# Fitting a helical minibinder to calcium-binding protein 39-like

This site on calcium-binding protein 39-like mixes oily side chains with charged ones across neighbouring helices and loops. A binder has to displace water from that surface without stranding polar groups away from a partner.

Target sequence: MPLFGKSHKNPADIVRTLKENMAILVKQDKKTDKASEEVSKCLVAMKEILYGTGDKEPHTETVAQLAQELYNSGLLISLVENLQVIDFEGKKDVCQIFNNILRRQIGTRSPTVEYFCSHQEVLFVLQKGYETPGSALNCGIMLRECIRHEPLAKLVLHSEHFQHFFNYVEMETFDIASDAFATFKVRLHKI

Starting binder sequence: GFTKKDIRRIGNELIEDLKEFFKEVDEEYDEDELSDDDLRRLTKRELERFFDRKFGGKLSEKELRKLAKDVIIYVLKKVINN

In silico complex, binder last:
């Protein structure tokens, strides 16, 4: 029996509510203020599941359920695609959620990395987000986290967007390069 | 400007520098002593030192960034194709 806090707001409800209210924001109808508030609450609830609250550690089974709901819903990708409709604090929350889920490991497997390998459009969306001043910082943080994972780094570097990527990272060339070289440390020794 | 042959030469020198650098890091730190963030920070410092030692004072900052970009792209392509 868990001592602290089986959440009564389960991942399925959070993801469903978030998806519904994101759809409202994307259409920009008259309920935008209410939908923005609901999105913010859902993002905070997701962060609490992933990072825990106070001294309380995340509950492994709840984190796993949340990850699966995010894969099944496509919400990881759609949140990044529609970052511009989310307020400033919510953009930071999306970035934290994205990076936490991306670092998720089950044994030697990285299930979010595997998911993005079969949904490679997220990498293109992140690269395009560099072109938008309101999204550039957060998309950059998320893209650099992707580069920490060799299969995703290879996809970024092989993509037709590779040269555009370096146009936008010119001031951060050594930041991006150091991330990639650290990721490819083992490969470096083989050449 | 720098030719493609120049970029390959400088890129191969960078590869050897990074190999030695990572060897030194592995010798200095046990695996759980150095965070991934620390490794990236140290690697960035090594990249900056490499280009500053070879070209500091010889190229404008803009020229150095362009050269570094071309060299880095060469090395990354070589690494990912292995």
């Amino acid at each position: 029996m868990p001592l602290f806090g089986k959440s009564h707001k389960n991942p399925a409800d959070i993801v469903r509510t978030l998806k519904e209210n994101m759809a409202i924001l994307v259409k920009q109808d008259k309920k935008t203020d209410k939908a923005s508030e609901e999105v913010s609450k859902c993002l905070v609830a997701m962060k609490e599941i992933l990072y825990g609250t106070g001294d309380k550690e995340p509950h492994t089974e709840t984190v796993a359920q949340l990850a699966q709901e995010l894969y099944n819903s496509g919400l990881l990708i759609s949140l990044v695609e529609n970052l511009q409709v989310i307020d400033f604090e919510g953009k930071k929350d999306v970035c934290q959620i994205f990076n936490n889920i991306l670092r998720r490991q089950i044994g030697t497997r990285s299930p979010t990395v595997e998911y993005f390998c079969s949904h490679q459009e997220v990498l293109f969306v992140l690269q395009k987000g560099y072109e938008t001043p309101g999204s550039a910082l957060n998309c950059g943080i998320m893209l650099r986290e992707c580069i920490r994972h060799e299969p995703l780094a290879k996809l970024v570097l092989h993509s037709e967007h590779f040269q555009h990527f370096f146009n936008y990272v010119e001031m951060e060339t050594f930041d991006i390069a150091s991330d990639a070289f650290a990721t490819f440390k083992v490969r470096l020794h083989k050449i | 400007g720098f030719t493609k042959k120049d970029i390959r030469r400088i890129g191969n020198e960078l590869i050897e520098d990074l190999k030695e650098f990572f060897k030194e890091v592995d010798e200095e730190y046990d695996e759980d002593e150095l965070s991934d963030d620390d490794l990236r920070r140290l690697t960035k410092r090594e990249l900056e030192r490499f280009f500053d030692r070879k070209f500091g004072g010889k190229l404008s900052e803009k020229e150095l960034r362009k050269l570094a970009k071309d060299v880095i792209i060469y090395v990354l392509k070589k690494v990912i194709n292995n």

Every structure and effect described here comes from computational prediction, not from measurement. The binder has 82 residues in three helices and their loops; below, positions up to 82 are the binder's and higher numbers are the target's. Each variant is built on the best design so far, called the reference, and compared with it.

## The rim and the helix faces

In the binder, K19 lies against target L188 and H189 and hydrogen-bonds to the I191 backbone. K44 touches F174 and forms a salt bridge with D175, while I73 rests on F166. Would K19->N + K44->S + I73->E bind more weakly than the reference, or more strongly?

Result: Far more weakly, the prediction says. N19 finds backbone hydrogen bonds at L188 and H189, but S44 loses the salt bridge and E73 only grazes F166. Either loss could contribute.

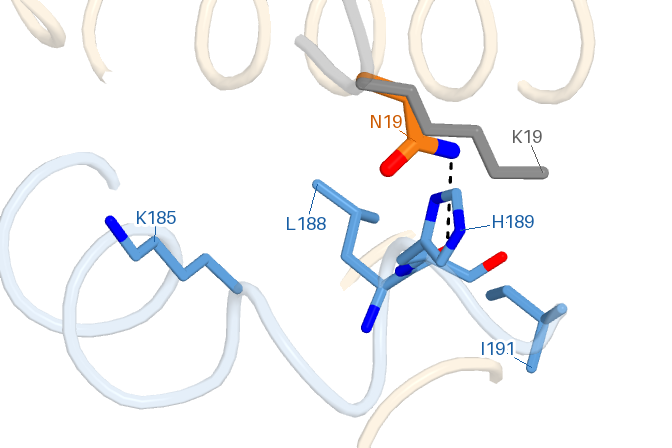
K19->N is shown near target L188, H189 and I191, with the old side chain gray, the new one orange and target residues blue. Only one of the repeated predictions is pictured each time, with dashes for its possible hydrogen bonds; the description keeps to bonds found in a majority of the models.

K44 pairs with D175, L47 covers A177, S178 and F181, and L76 meets L157 and F181. Should we expect K44->S + L47->I + L76->F to leave binding intact, or change it?

Result: Predicted binding changes, much for the worse. F76 reaches additional target residues and I47 trades A177 for F174, while S44 again gives up the salt bridge. That shared loss makes position 44 a suspect, though it is not tested alone.

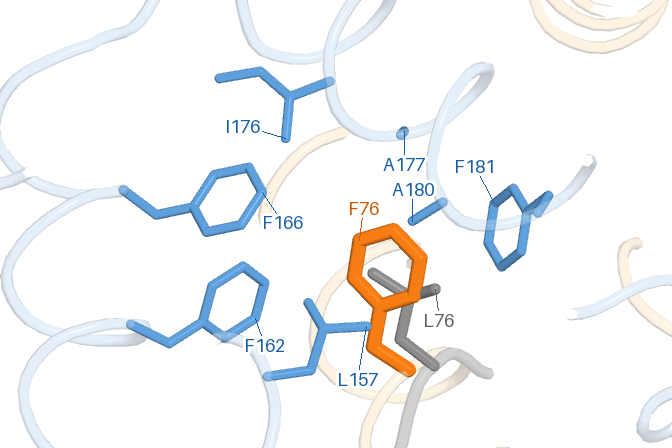
L76->F is shown among target L157, F162, A177 and F181.

K19 sits by L188, H189 and I191, and T43 touches S178. Does K19->I + T43->I improve or worsen binding?

Result: Neither; it looks neutral in the model, and the reference stays. I43 extends to F181 and A182, whereas I19 loses the hydrogen bond and only brushes L188. A gain and a loss may cancel, or neither may matter much.

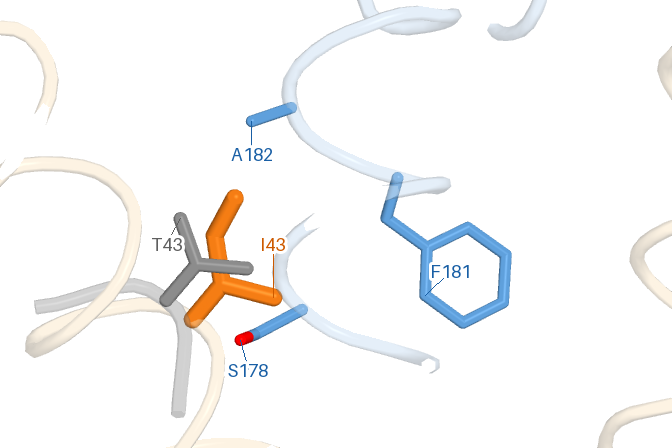
T43->I is shown beside target S178, F181 and A182.

T43 lies against S178, while K77 has no steady partner on the target. Suppose you are considering ordering T43->D + K77->F: does it bind better or worse than the reference?

Result: Worse; predicted binding drops steeply. The binder cannot be placed reliably, so there are no new contacts to interpret. One possibility is that aspartate at 43 brings negative charge too near target D179.

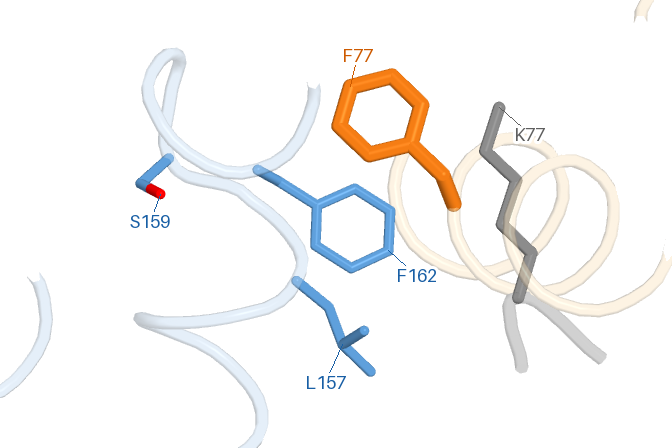
K77->F is shown with target L157, S159 and F162.

## Around the target's last helix

F22 nestles against F181, K185 and L188, and K78 just reaches I191. Is binding diminished in F22->Y + K78->L?

Result: No, it is predicted to be about the same, and neither substitution is kept. Y22 holds K185 and L188 but leaves F181, and L78 stays marginal. This edge position seems to tolerate a hydroxyl on its ring.

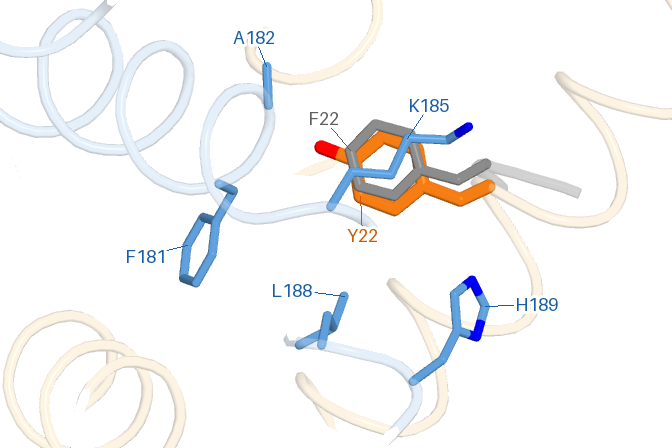
F22->Y is shown near target F181, K185 and L188.

I15 touches I191, I72 rests on F174 and A177, and V79 meets F184, R187 and I191. If the budget covers only variants that improve binding, does I15->V + I72->F + V79->I qualify?

Result: It qualifies; computed binding goes up, and all three substitutions enter the reference. V15 still touches I191, and F72 adds T173 and F181. I79 exchanges I191 for F181 and L188 and makes a backbone hydrogen bond to R187. Binder L14 also reaches F181. Fuller burial of that target ring is a plausible reason, although no single substitution can take the credit.

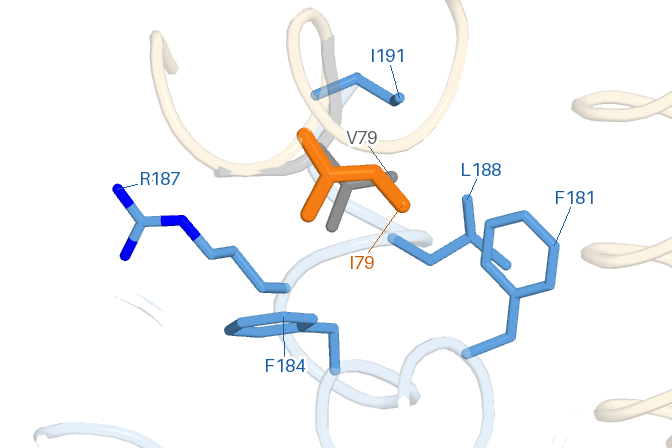
V79->I is shown among target F181, F184, R187 and L188.

L39 leans on A182, and I79 now sits among F181, F184, R187 and L188. Would L39->Q + I79->D bind more weakly or more strongly?

Result: Much more weakly, by prediction, with no dependable bound arrangement. Both substitutions make nonpolar contact residues polar. Burying aspartate among oily groups is probably costly, even with R187 nearby.

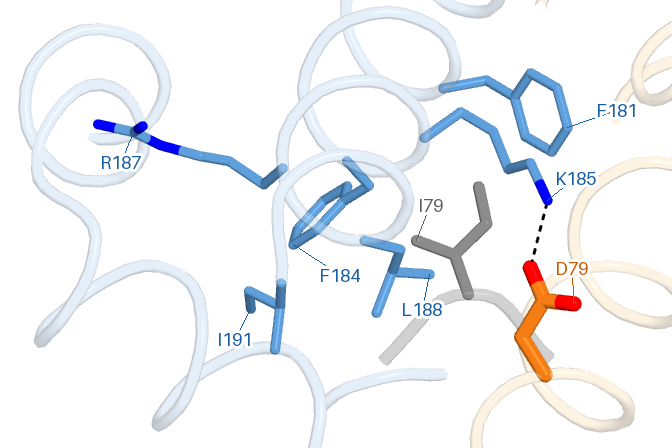
I79->D is shown with target F181, F184, R187 and L188.

F22 and V75 both touch F181, as does L76, which also meets L157, F162 and A180. Should F22->Y + V75->L + L76->A leave binding intact, or change it?

Result: Modelled binding changes for the worse. L75 keeps F181, but Y22, A76 and binder L14 lose it, and A76 also loses A180. Since Y22 is tolerated earlier, the space left by alanine is a likelier cause, though L75 may contribute.

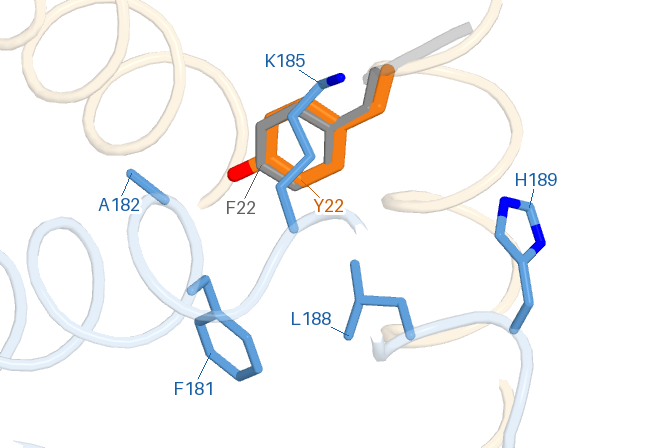
F22->Y is shown beside target F181, A182, K185 and L188.

K44 bridges to D175 beside F174, while I79 lies between F181, F184, R187 and L188. Does K44->Y + I79->Y improve or worsen binding?

Result: It greatly worsens predicted binding. Y44 touches F174 and D175 but has no charge for a salt bridge. Y79 gains I191 and loses R187, and neighbouring binder I80 loses F184 and its backbone bond to R187. The missing charge and an oversized ring at 79 could both matter.

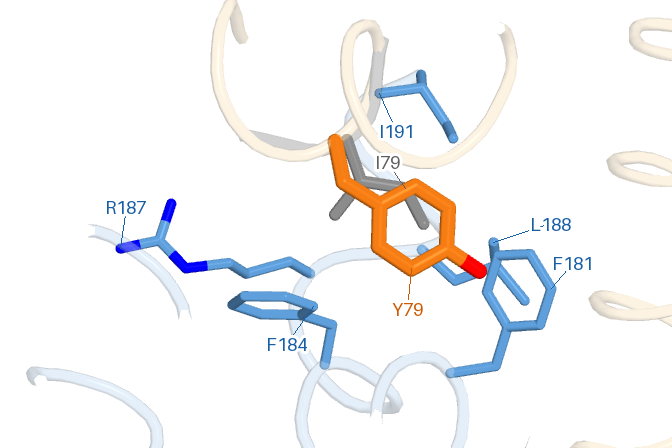
I79->Y is shown among target F181, F184, L188 and I191.

## The middle of the site

F22 contacts F181, K185 and L188; L47 spans F174, A177, S178 and F181; I73 meets Q163 and F166. Before ordering F22->Y + L47->I + I73->E, would you expect better or worse binding?

Result: Worse; computed binding falls. Y22 leaves F181, I47 leaves A177, and E73 retains only F166. Isoleucine's earlier branching may fit less well at 47, and a carboxylate is probably a poor partner for the F166 ring.

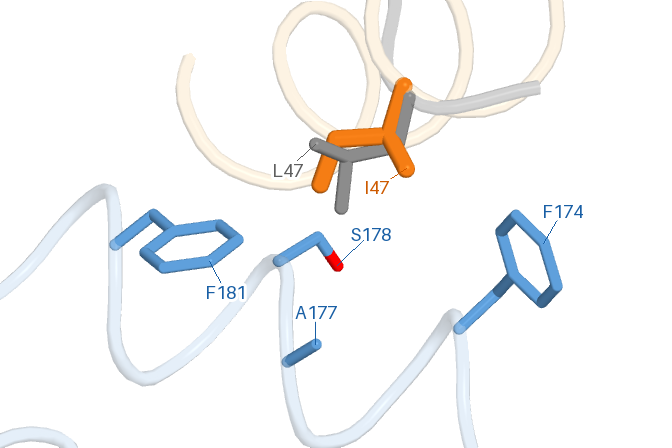
L47->I is shown against target F174, A177, S178 and F181.

F22 rests on F181, K185 and L188, and L76 on L157, F162, A180 and F181. Is binding diminished in F22->Y + L76->F?

Result: No; it is predicted to be enhanced, and both substitutions join the reference. Y22 keeps K185 and L188, while F76 retains the leucine's partners and adds F166 and A177. Binder K69 gains a hydrogen bond to the N167 backbone. The larger ring plausibly fills this hydrophobic hollow better, though its effect is not isolated. Its earlier poor showing may reflect the accompanying S44 and I47, or the different reference.

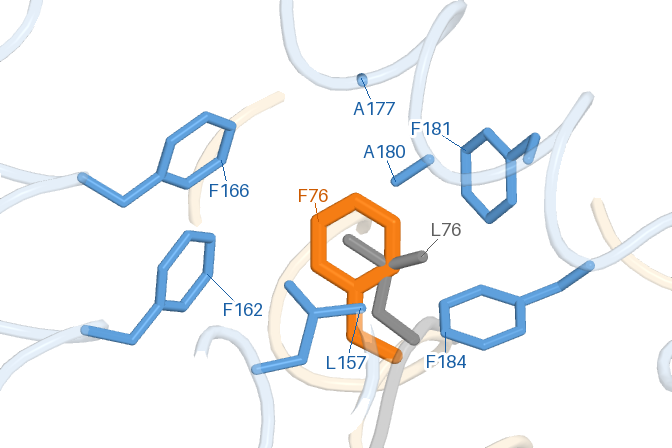
L76->F is shown among target L157, F162, F166, A177 and F181.

## The target's loop and its flanks

F51 touches F174. K69 lies along F166 and T173 and hydrogen-bonds to the backbone of N167 and V169. Does F51->I + K69->M earn a place in a budget reserved for improved binding?

Result: It does not; predicted binding falls sharply. I51 still touches F174, but M69 keeps only F166. Methionine resembles lysine's long stem without its hydrogen-bonding tip, which may explain the drop, along with the lost ring at 51.

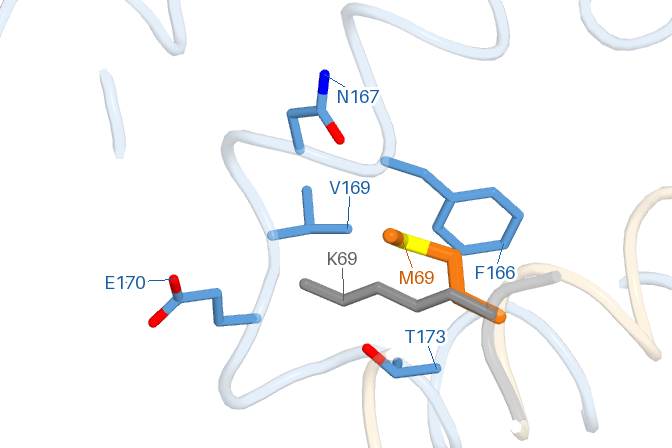
K69->M is shown near target F166, N167, V169 and T173.

L64 only skims F174, while K69 reaches the backbone at N167 and V169. Would L64->I + K69->N bind more weakly or more strongly?

Result: Far more weakly in the prediction, which yields no trustworthy placement. Asparagine can donate hydrogen bonds but may be too short to make these ones; without contacts to inspect, that remains a guess.

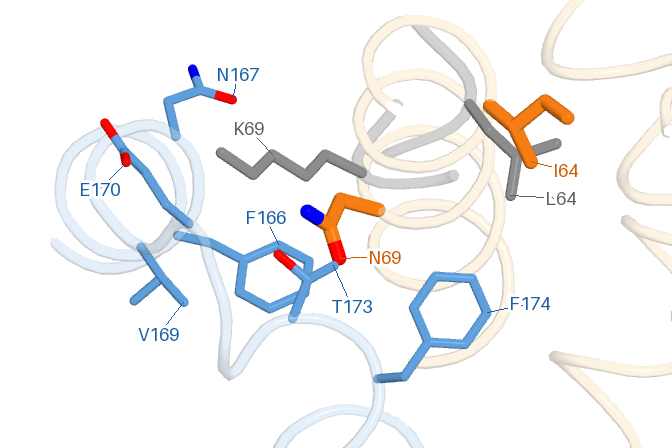
L64->I + K69->N is laid onto the reference's pose, beside target F166, N167, V169 and F174.

R40 touches D179, A182 and the like-charged R148, and hydrogen-bonds to T183. T43 meets S178, and K69 holds the backbone at N167 and V169. Should we expect R40->Q + T43->H + K69->T to leave binding intact, or change it?

Result: Expect a large change for the worse. Q40 hydrogen-bonds to D179 and the D175 backbone, and H43 adds F181 and A182. However, T69 loses its backbone partners and binder F76 loses F166. Another setback without K69 suggests that its reach and amino group matter, although it never changes alone.

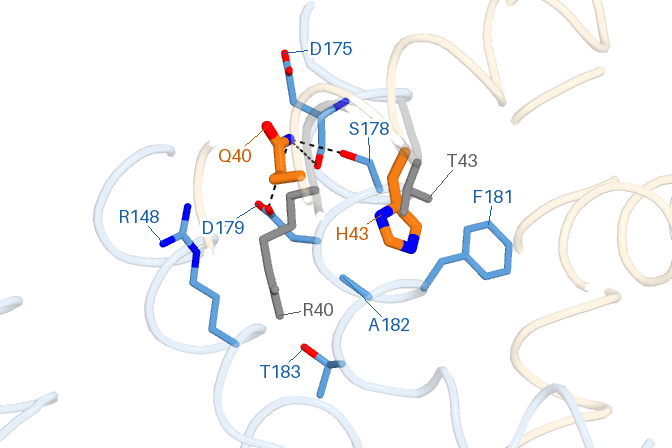
R40->Q + T43->H is shown with target R148, D175, S178, D179 and F181.

K44 contacts F174 and S178 and pairs with D175. F76 lies among L157, F162, F166, A177, A180 and F181. Does K44->N + F76->L improve or worsen binding?

Result: It worsens modelled binding. N44 replaces the salt bridge with hydrogen bonds to D175 and the F174 backbone, and L76 loses F162 and A177. Binder K69 also lets go of the target backbone, though it still bonds to N167. Lost charge pairing and looser packing may share the blame.

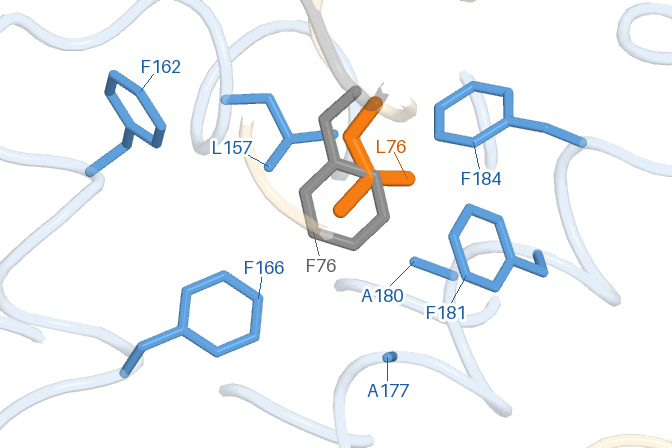
F76->L is shown among target L157, F162, F166, A177 and F181.

V15 touches I191, E48 lies on F174, and F72 spans F166, T173, F174, A177 and F181. If you order V15->L + E48->L + F72->E, should you anticipate better or worse binding?

Result: Much worse, by prediction, and no convincing complex emerges. Putting a charge where a ring sits among three target phenylalanines is the likeliest problem, but the other substitutions cannot be cleared.

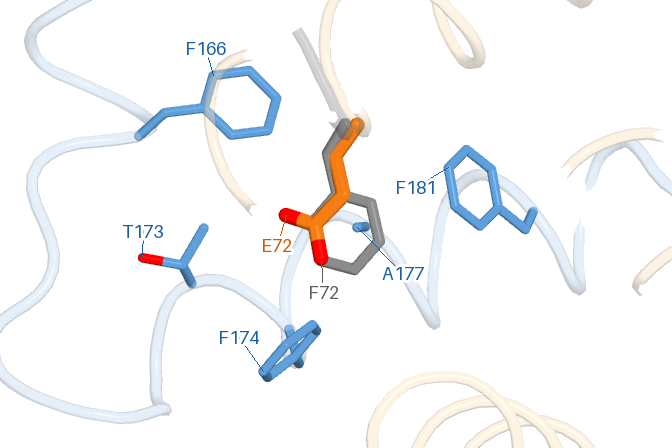
F72->E is shown with target F166, T173, F174, A177 and F181.

V15 rests against I191, and I73 against Q163 and F166. Is binding diminished in V15->I + I73->L?

Result: No; computed binding is enhanced, and both substitutions are kept. I15 restores the starting residue and still touches I191. L73 adds F162, and binder R65 gains E170, while L14 and K78 lose their hold on F181 and I191. Leucine's shape may suit the aromatic patch better, but the two substitutions are not tested apart.

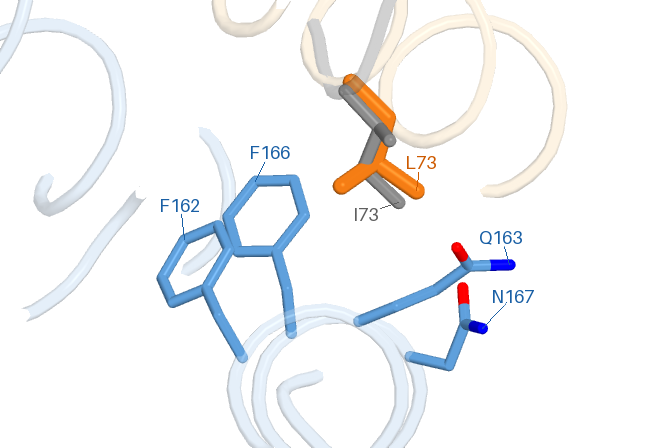
I73->L is shown beside target F162, Q163, F166 and N167.

## The whole interface

This last variant is the best overall, with a confidently modelled interface and predicted binding far better than at the start. Its net substitutions are F22->Y + I72->F + I73->L + L76->F + V79->I.

Final binder sequence: GFTKKDIRRIGNELIEDLKEFYKEVDEEYDEDELSDDDLRRLTKRELERFFDRKFGGKLSEKELRKLAKDVFLYVFKKIINN

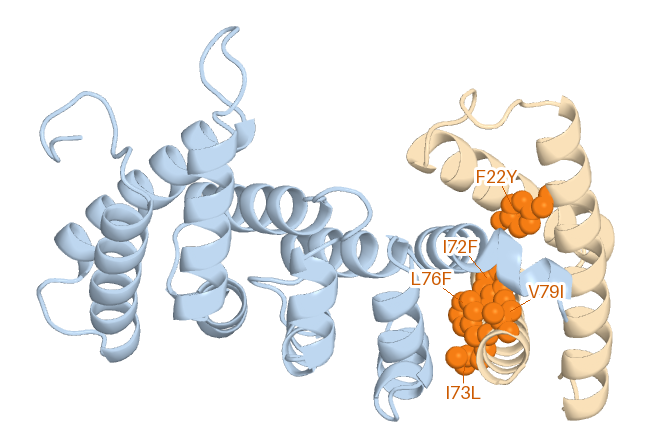
The final complex is shown with the target pale blue, the binder pale orange and the side chains that differ from the start as orange spheres.

The predictions favor a continuous hydrophobic face on the binder's third helix: phenylalanine at 72 and 76, leucine at 73 and isoleucine at 79. Together with L47, these cover target F162, F166, F174, F181 and F184. At the border they favor two lysines, K44 for its salt bridge to D175 and K69 for its reach to the backbone of N167 and V169. Position 22 appears to accept either phenylalanine or tyrosine.

Because substitutions come in groups, these preferences are inferences. The predictions argue against acidic residues at 43, 72, 73 or 79, against alanine at 76 or tyrosine at 79, and against replacing either of those lysines.